Design review: a minibinder against a bacterial lysozyme

An arginine on one of the target's helices stands out at this site, offering a binder both a charged tip and a long hydrocarbon stem. The target is a bacterial lysozyme, and the binder is a 91-residue helical miniprotein. All structures and changes in binding described here are computed, not measured.

Target sequence: MTIMNTVEQIKKHEGFRRFPYYCTAGKLTIGYGRNLEQNGIAEEEAEQLLAQDVANAQAGVRRRVDISHCNEARQAVLTNMAFNLGVRGLLGFSNMLDAVQHGDFERAALEMLDSRWAKQVPERAEELAQQMLSGQWQS

Starting binder: SDKEKYKKELKKIKKEDPELFKKIAKLAGDEDEIEKFMAGDPEIQKMLKKLAKEYPEIYQAVMIVLNAYQNGDEDEDFMNEFAKLLQELQQ

Here is the predicted structure of the unmutated complex.
């Protein structure tokens, strides 16, 4: 109970900011006054953030892409790409997404590798393209 | 309210730095400008750094708009309300 009252009081005093800002002392800060330079984030916090970010990417893919031909492993390729690039960035893969919608996973994998993204993250792109091609988890 | 807070800060920007105000209004109302942000346009990056330092509440609002666009939430009520507020203040 005492901790809950303190939490509410701190929320009131600090306010909420979704995106990073510099506090009055010039420190990079986020949320309810969390000093990122001093505190960073703990691994447990990072795991919770990742779960939420993956769920959001997955939801974004399901809203915008016809995944009716995809098994779970192929859907995960799209989710991973949306996590990496944003949903808008994934939607820029027009030829790849056309192939996915027609169940042409060989073409989809080739289109993934024929991209600036694949040159920037070659090991990630190769693994995800093999997963798209085979429909089998690569990890 | 959040709308009144943003309105007050935007009026301050319009008075103190009208060129910054015009850039904010253009970014919030024009998908082509948001696409320039996505491509790493240095003028938009410079504007965002200035907002983060000088007008942190407006920086938060602008980043909400950009994040909503990037993640496919273009129809978010906030994006529309923020754009309408900027149109009202341009008159």
């Amino acid at each position: 109970m005492t901790i809950m009252n303190t939490v509410e009081q701190i929320k009131k005093h600090e306010g909420f900011r979704r995106f990073p800002y510099y506090c009055t002392a010039g420190k990079l800060t986020i949320g309810y006054g969390r000093n990122l330079e001093q505190n960073g984030i703990a691994e447990e916090e990072a795991e919770q953030l990742l779960a939420q970010d993956v769920a959001n990417a997955q939801a974004g893919v399901r809203r915008r892409v016809d995944i009716s031909h995809c098994n779970e492993a192929r859907q995960a390729v799209l989710t991973n790409m949306a996590f990496n690039l944003g949903v808008r960035g994934l939607l820029g893969f027009s030829n790849m997404l056309d192939a996915v919608q027609h169940g042409d996973f060989e073409r989809a994998a080739l289109e993934m590798l024929d991209s600036r993204w694949a040159k920037q993250v070659p090991e990630r792109a190769e693994e995800l393209a093999q997963q798209m091609l085979s429909g089998q988890w690569q990890s | 309210s959040d709308k009144e807070k943003y309105k007050k800060e935007l009026k301050k920007i319009k008075k103190e730095d009208p060129e910054l105000f015009k850039k904010i209004a253009k970014l919030a109302g024009d998908e082509d400008e948001i696409e320039k942000f996505m491509a790493g346009d240095p003028e938009i990056q410079k504007m965002l750094k200035k907002l983060a330092k000088e007008y942190p509440e407006i920086y938060q609002a602008v980043m909400i708009v950009l994040n909503a666009y990037q993640n496919g939430d273009e129809d978010e009520d906030f994006m529309n309300e923020f754009a309408k507020l900027l149109q009202e203040l341009q008159q």

That arginine is Arg88, initially surrounded by binder residues Met38, Tyr69, Gln70 and Glu74. Elsewhere, the binder's Glu57, Gln60, Met63 and Asn67, all on helix 5, meet a target loop carrying Arg17, Arg18 and Phe19. Mutations always refer to the binder. Each design is compared with the baseline, the best design so far.

The predicted consequence of Glu35Met with Tyr69Ser is weakened binding. Binder Tyr69 lies against the target's Arg88, which Glu35 only grazes, and the mutant cannot be placed reliably. Losing the ring beside the arginine's stem is a plausible cause, though the mutations are not separated.

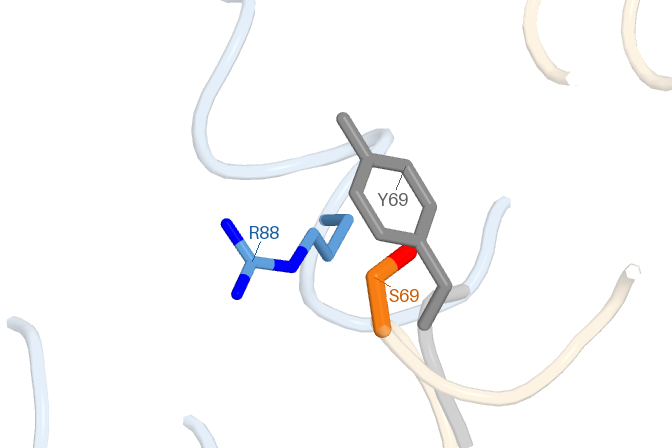
Tyr69Ser beside target Arg88, with the old side chain in gray, the new one in orange and target residues in blue. Only one of the repeated predictions is pictured each time, with dashes for its possible hydrogen bonds; only those that persist from model to model count as bonds in the text.

The Gln70Lys, Gly72Met form of the binder is predicted to grip the target far more tightly. Lys70 keeps the backbone hydrogen bond to target Arg88, adds one to Val87, and touches Leu85 and Gly86. Where glycine offered almost nothing, Met72 nestles among the target's Arg64, Val87, Arg88 and Leu91, with its backbone hydrogen-bonded to Arg64. Covering this largely nonpolar patch probably helps, but the credit belongs to the pair. This design becomes the baseline.

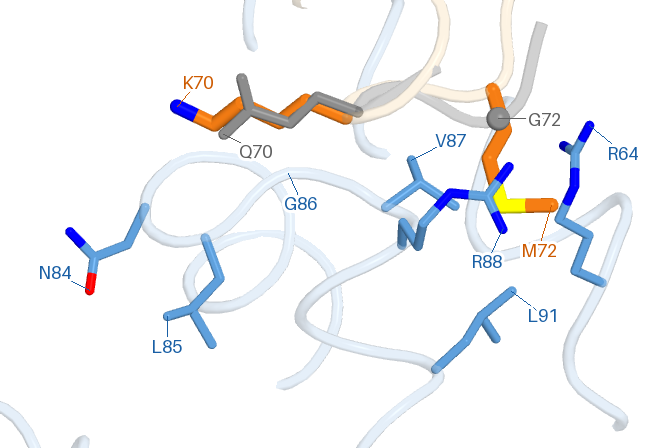
Gln70Lys and Gly72Met with target Arg64, Leu85, Gly86, Val87, Arg88 and Leu91.

For Glu35Val with Asp75Lys, the prediction is reduced binding. Binder Asp75 forms a salt bridge with target Arg18, and lysine puts a positive charge near that arginine instead. Turning attraction into repulsion is the likelier explanation, since Val35 gives up only a marginal contact with Arg88.

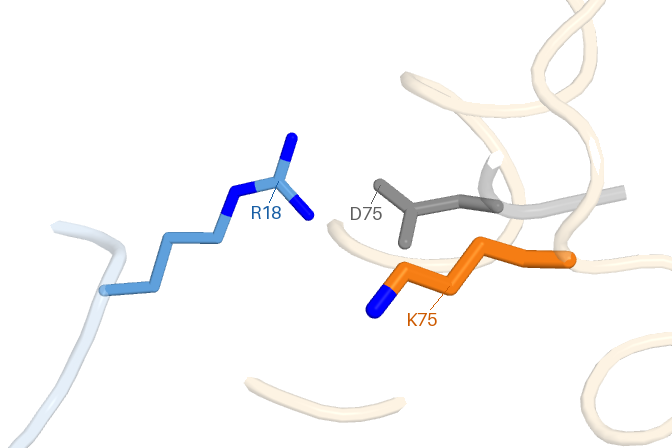
Asp75Lys beside target Arg18.

What Asn71Glu with Met72Tyr produces in the model is much weaker binding. With no dependable placement, only the old contacts offer clues. Asn71 skims the target's Gly86 and Val87, while Met72 fills the neighboring patch. A rigid ring may fit there poorly, or a charge at 71 may be unwelcome.

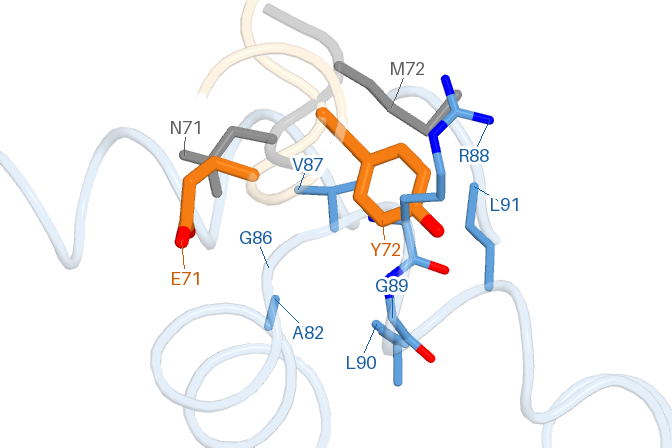
Met72Tyr and Asn71Glu, laid onto the earlier design's pose, near target Gly86, Val87, Arg88 and Leu91.

Predicted affinity following Tyr59Arg and Asn67Gln turns out much lower. Gln67 still rests on target Phe19 but lacks asparagine's hydrogen bond to Arg18, suggesting that one extra carbon misplaces the amide. Arg59 also loses tyrosine's faint contact with Phe19 and Pro20.

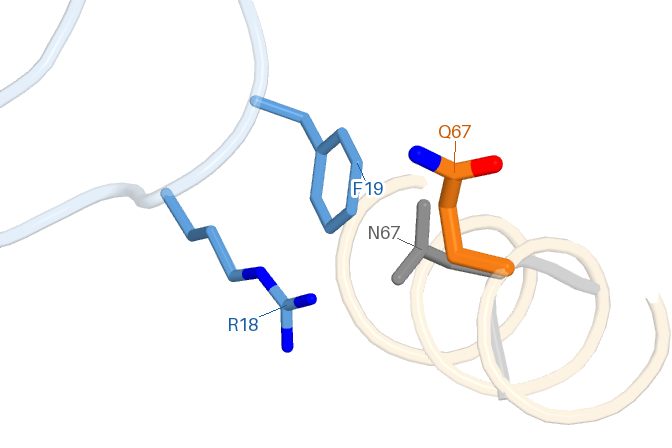
Asn67Gln with target Arg18 and Phe19.

The expected consequence of Tyr59His alone is preserved binding. Histidine brushes target Pro20, where tyrosine brushes both Phe19 and Pro20, so the larger ring seems to contribute little. The baseline keeps Tyr59.

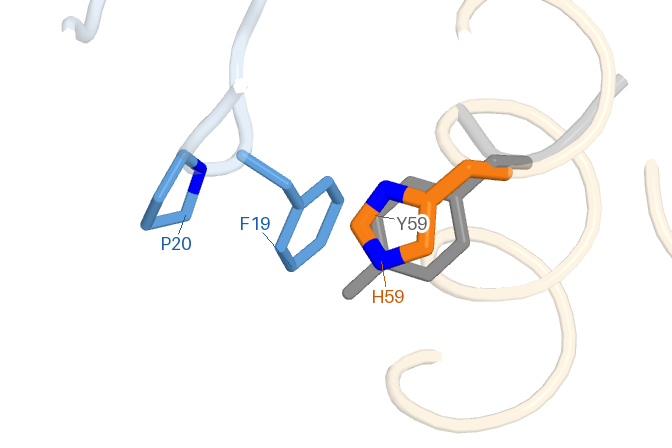
Tyr59His near target Phe19 and Pro20.

With Glu35Tyr and Tyr59Val, the binder is modelled as gripping more tightly. Tyr35 settles against target Arg88, while Val59 makes only glancing contact with Pro20. Other binder residues gain too: Met38 contacts Arg88, and Ala52 meets target Tyr22, including through a backbone hydrogen bond. A smaller residue at 59 may let the helices sit closer, though neither mutation is isolated. Both enter the baseline.

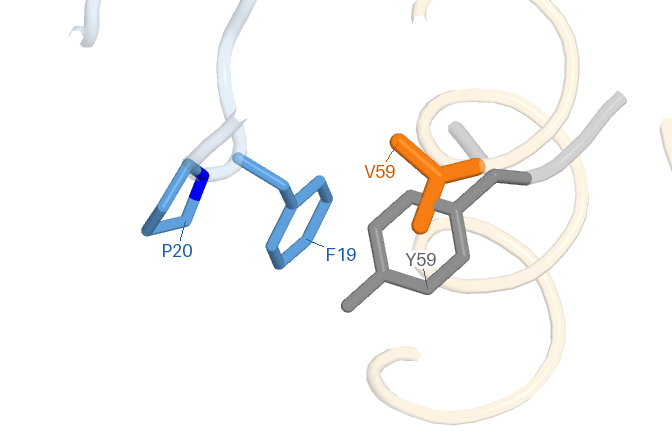
Tyr59Val near target Phe19 and Pro20.

The predicted call on Lys53Met with Gln60Leu is sharply reduced binding. No trustworthy pose emerges. In the baseline, Lys53 leans on target Tyr22, and Gln60 lies against Arg17 and Phe19 while hydrogen-bonding to the backbone of Arg18 and Phe19. Leucine cannot make those bonds, which makes it the stronger suspect.

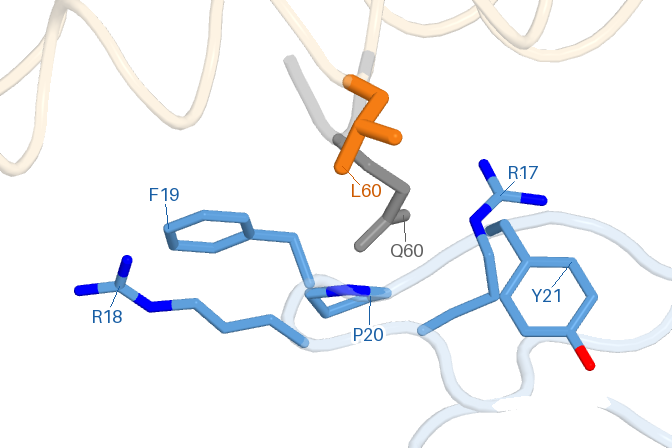
Gln60Leu against the target stretch from Arg17 to Tyr21.

What Ile64Glu with Met72Val yields is essentially unaltered predicted binding. Binder Glu64 gains a salt bridge with target Arg18 and fuller contact with Phe19. Val72 keeps the backbone bond to target Arg64 and most of methionine's contacts, but falls short of Leu91. A gain and a loss may cancel, or both may be small. Neither mutation is kept.

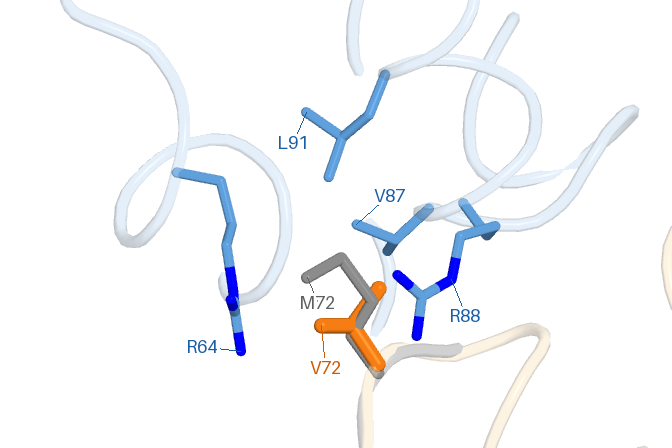
Met72Val with target Arg64, Val87, Arg88 and Leu91.

Computed affinity following Met63Lys is much lower. Lysine still lies against target Phe19, but the binder's Asn67 loses its hydrogen bond to Arg18. This single mutation suggests that a positive charge is poorly tolerated on the phenylalanine, in a loop that already carries Arg17 and Arg18.

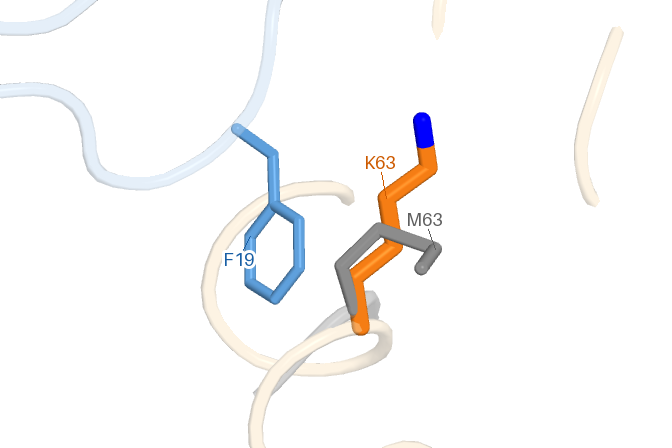
Met63Lys against target Phe19.

Lys70Phe with Met72Tyr has the predicted consequence of greatly weakened binding. Phe70 retains lysine's contact with target Gly86 and its backbone bonds. Tyr72 reaches Leu91 but loses Val87 and the backbone bond to Arg64, and binder Met38 leaves Arg88. Both designs containing Tyr72 fare badly, which points toward that ring, although it never appears alone.

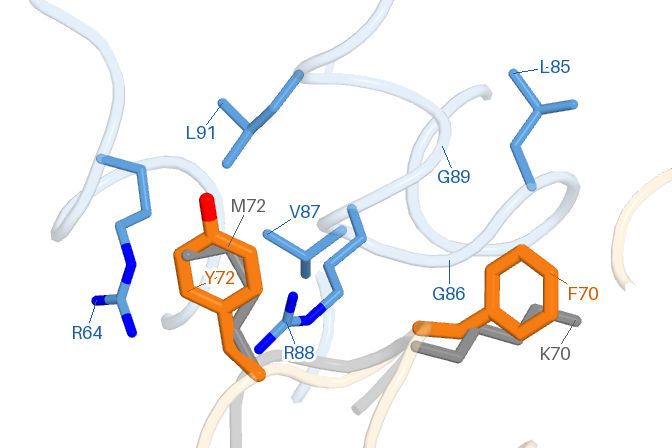
Met72Tyr and Lys70Phe with target Arg64, Gly86, Val87, Arg88 and Leu91.

The Pro56Ile, Met63Val form is expected to grip far less tightly. Its position on the target is uncertain. In the baseline, Pro56 sits against target Tyr21 and Met63 against Phe19. Valine may be too short to cover the phenylalanine, and replacing proline may disturb the start of helix 5.

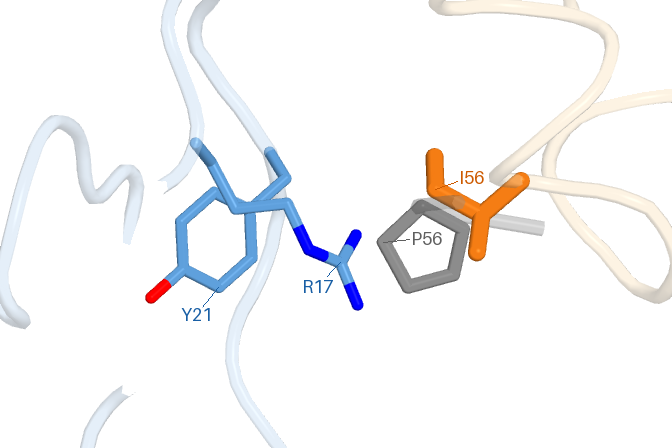
Pro56Ile near target Arg17 and Tyr21.

For Ile58Asn with Gln60Val, the model calls for greatly reduced binding. It finds no convincing arrangement. Valine removes the amide with which Gln60 holds the target backbone. Ile58 has no consistent target contact, so any harm from asparagine would probably come through the binder's own fold.

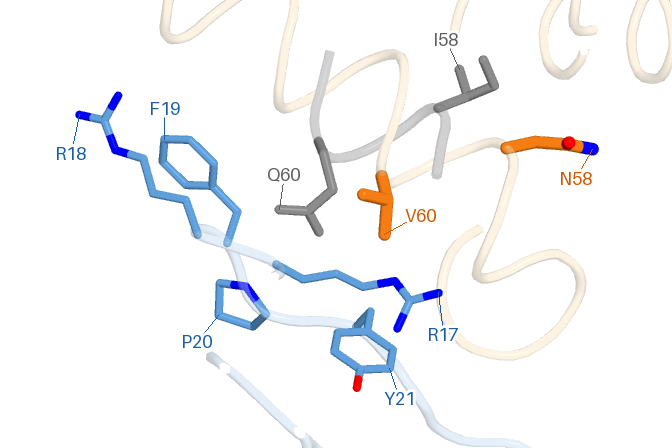
Gln60Val and Ile58Asn, laid onto the earlier design's pose, with target Arg17, Arg18 and Phe19.

What Gln60Ile with Ile64Ala produces is much weaker predicted binding. The binder shifts: Ile60 touches target Pro20 in place of glutamine's hydrogen bonds, and Ala64 meets Phe19. Binder Met38 and Ala52 lose Arg88 and Tyr22 respectively, and Lys5 comes near the like-charged Arg17. Gln60 thus appears to fix the binder's register along the loop.

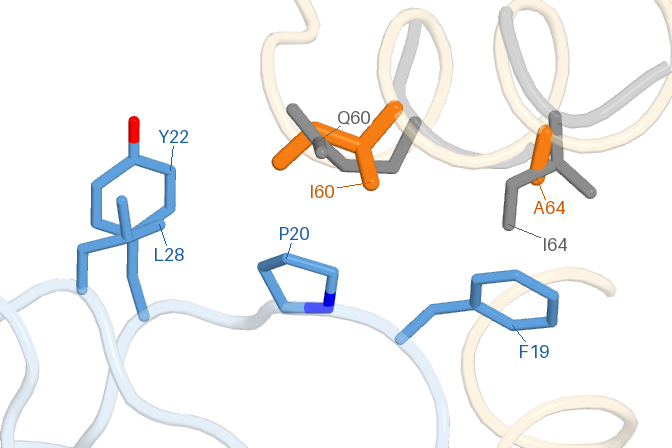
Gln60Ile and Ile64Ala, with the old binder laid onto the new pose, near target Phe19, Pro20 and Tyr22.

Modelled affinity following Ala52Leu and Met63Ile turns out much lower. The complex is too uncertain to read. Ala52 sits close enough to target Tyr22 for a backbone hydrogen bond, so leucine may crowd it. Isoleucine, branched near the backbone, may also cover Phe19 less well than flexible methionine.

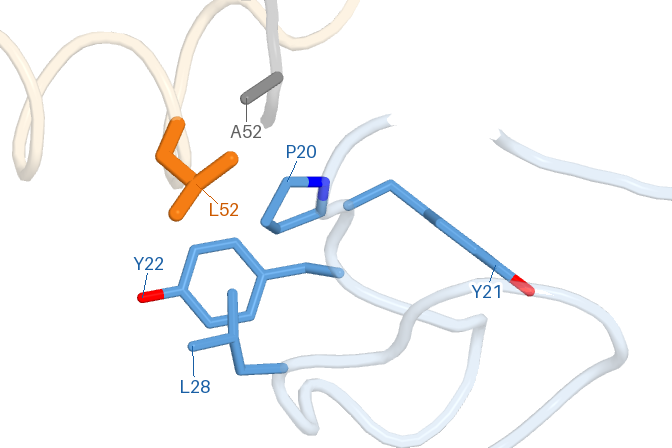
Ala52Leu near target Pro20, Tyr21, Tyr22 and Leu28.

The computed consequence of Tyr35Glu with Tyr69Phe is preserved binding. Phe69 keeps both the contact and the backbone hydrogen bond with target Arg88, so the hydroxyl looks dispensable. Glu35 again only grazes Arg88, hinting that the earlier gain from Glu35Tyr with Tyr59Val owes more to the valine. The baseline retains both tyrosines.

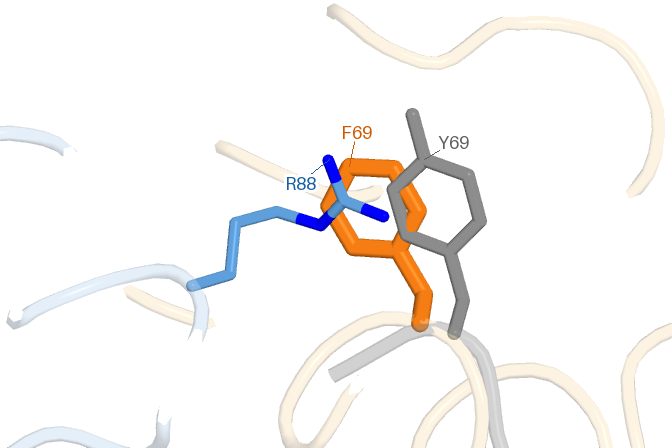
Tyr69Phe beside target Arg88.

The Tyr69Gln, Met72Gln form is predicted to grip less tightly. Gln69 keeps its backbone bond to target Arg88 but trades ring contact for a side-chain hydrogen bond. Gln72 hydrogen-bonds to Arg64 and still touches Arg88, but abandons Val87 and Leu91. New polar bonds apparently do not repay the lost nonpolar contact.

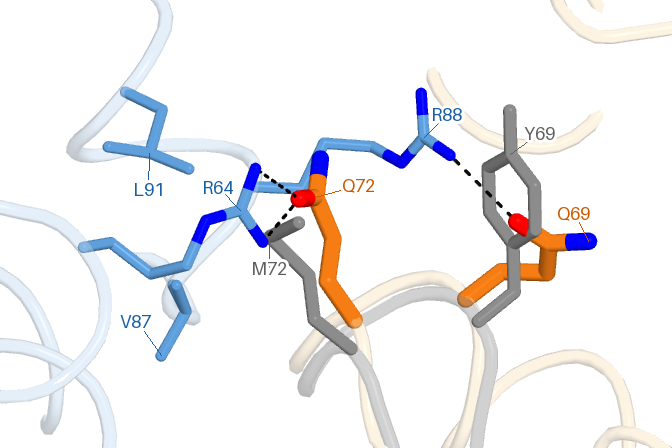
Met72Gln and Tyr69Gln with target Arg64, Val87, Arg88 and Leu91.

The predicted call on Asn71Gln is enhanced binding. Asparagine only skims the target's Gly86 and Val87, whereas glutamine hydrogen-bonds to the Val87 backbone. The extra carbon seems to bring the amide within reach, and Gln71 joins the baseline.

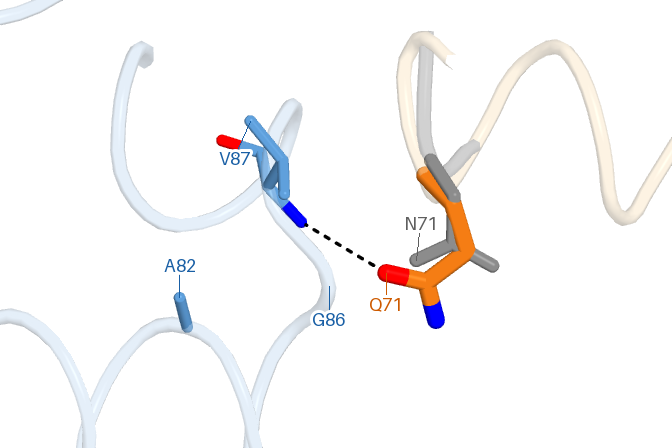
Asn71Gln near target Ala82, Gly86 and Val87.

What Lys53Val with Glu74Ser gives in the model is weaker binding. Val53 still touches target Tyr22, and Ser74 loses only a faint contact with Arg64. These contacts do not clearly explain the decline, and the baseline stands.

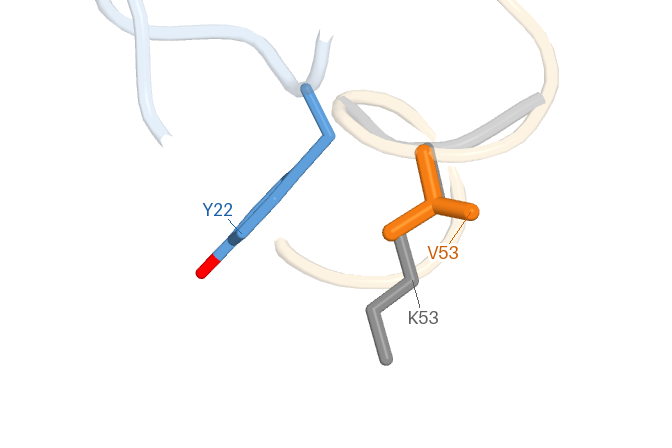
Lys53Val beside target Tyr22.

The best design carries Glu35Tyr, Tyr59Val, Gln70Lys, Asn71Gln and Gly72Met. It is predicted to bind far better than the starting binder, and its interface is modelled with confidence.

Final binder: SDKEKYKKELKKIKKEDPELFKKIAKLAGDEDEIYKFMAGDPEIQKMLKKLAKEYPEIVQAVMIVLNAYKQMDEDEDFMNEFAKLLQELQQ

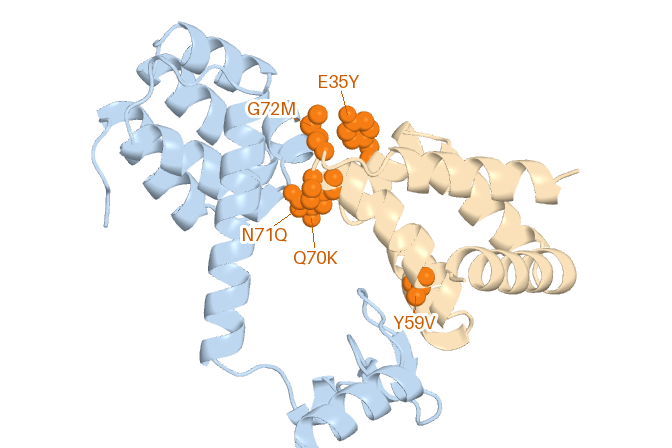
The final complex, with the target in pale blue, the binder in pale orange and the side chains that differ from the start as orange spheres.

Along the target's Arg17 to Phe19 loop, the predictions favor precise polar contacts around a covered phenylalanine. That means binder Gln60 for the target backbone, Asn67 for Arg18, and an uncharged, flexible Met63 over Phe19, with acidic Glu57 and Asp75 near the arginines. Beside this loop, the best design has a small Val59, with Pro56 against target Tyr21 and Ala52 and Lys53 against Tyr22.

Around target Arg88, the predictions favor nonpolar cover supported by backbone hydrogen bonds. Binder position 69 suits an aromatic ring, either tyrosine or phenylalanine, with Met38 also against the arginine. Position 72 suits an aliphatic side chain, with methionine reaching Leu91. Lys70 bonds through its backbone, and position 71 benefits from an amide long enough to reach the Val87 backbone.

The predictions disfavor positive charge at 63 or 75, hydrophobic replacements for Gln60, a longer amide at 67, branched residues at 63, tyrosine at 72, and polar substitutes at 69 and 72. Of these, only Met63Lys is tested alone, so the other cautions are inferences from paired mutations.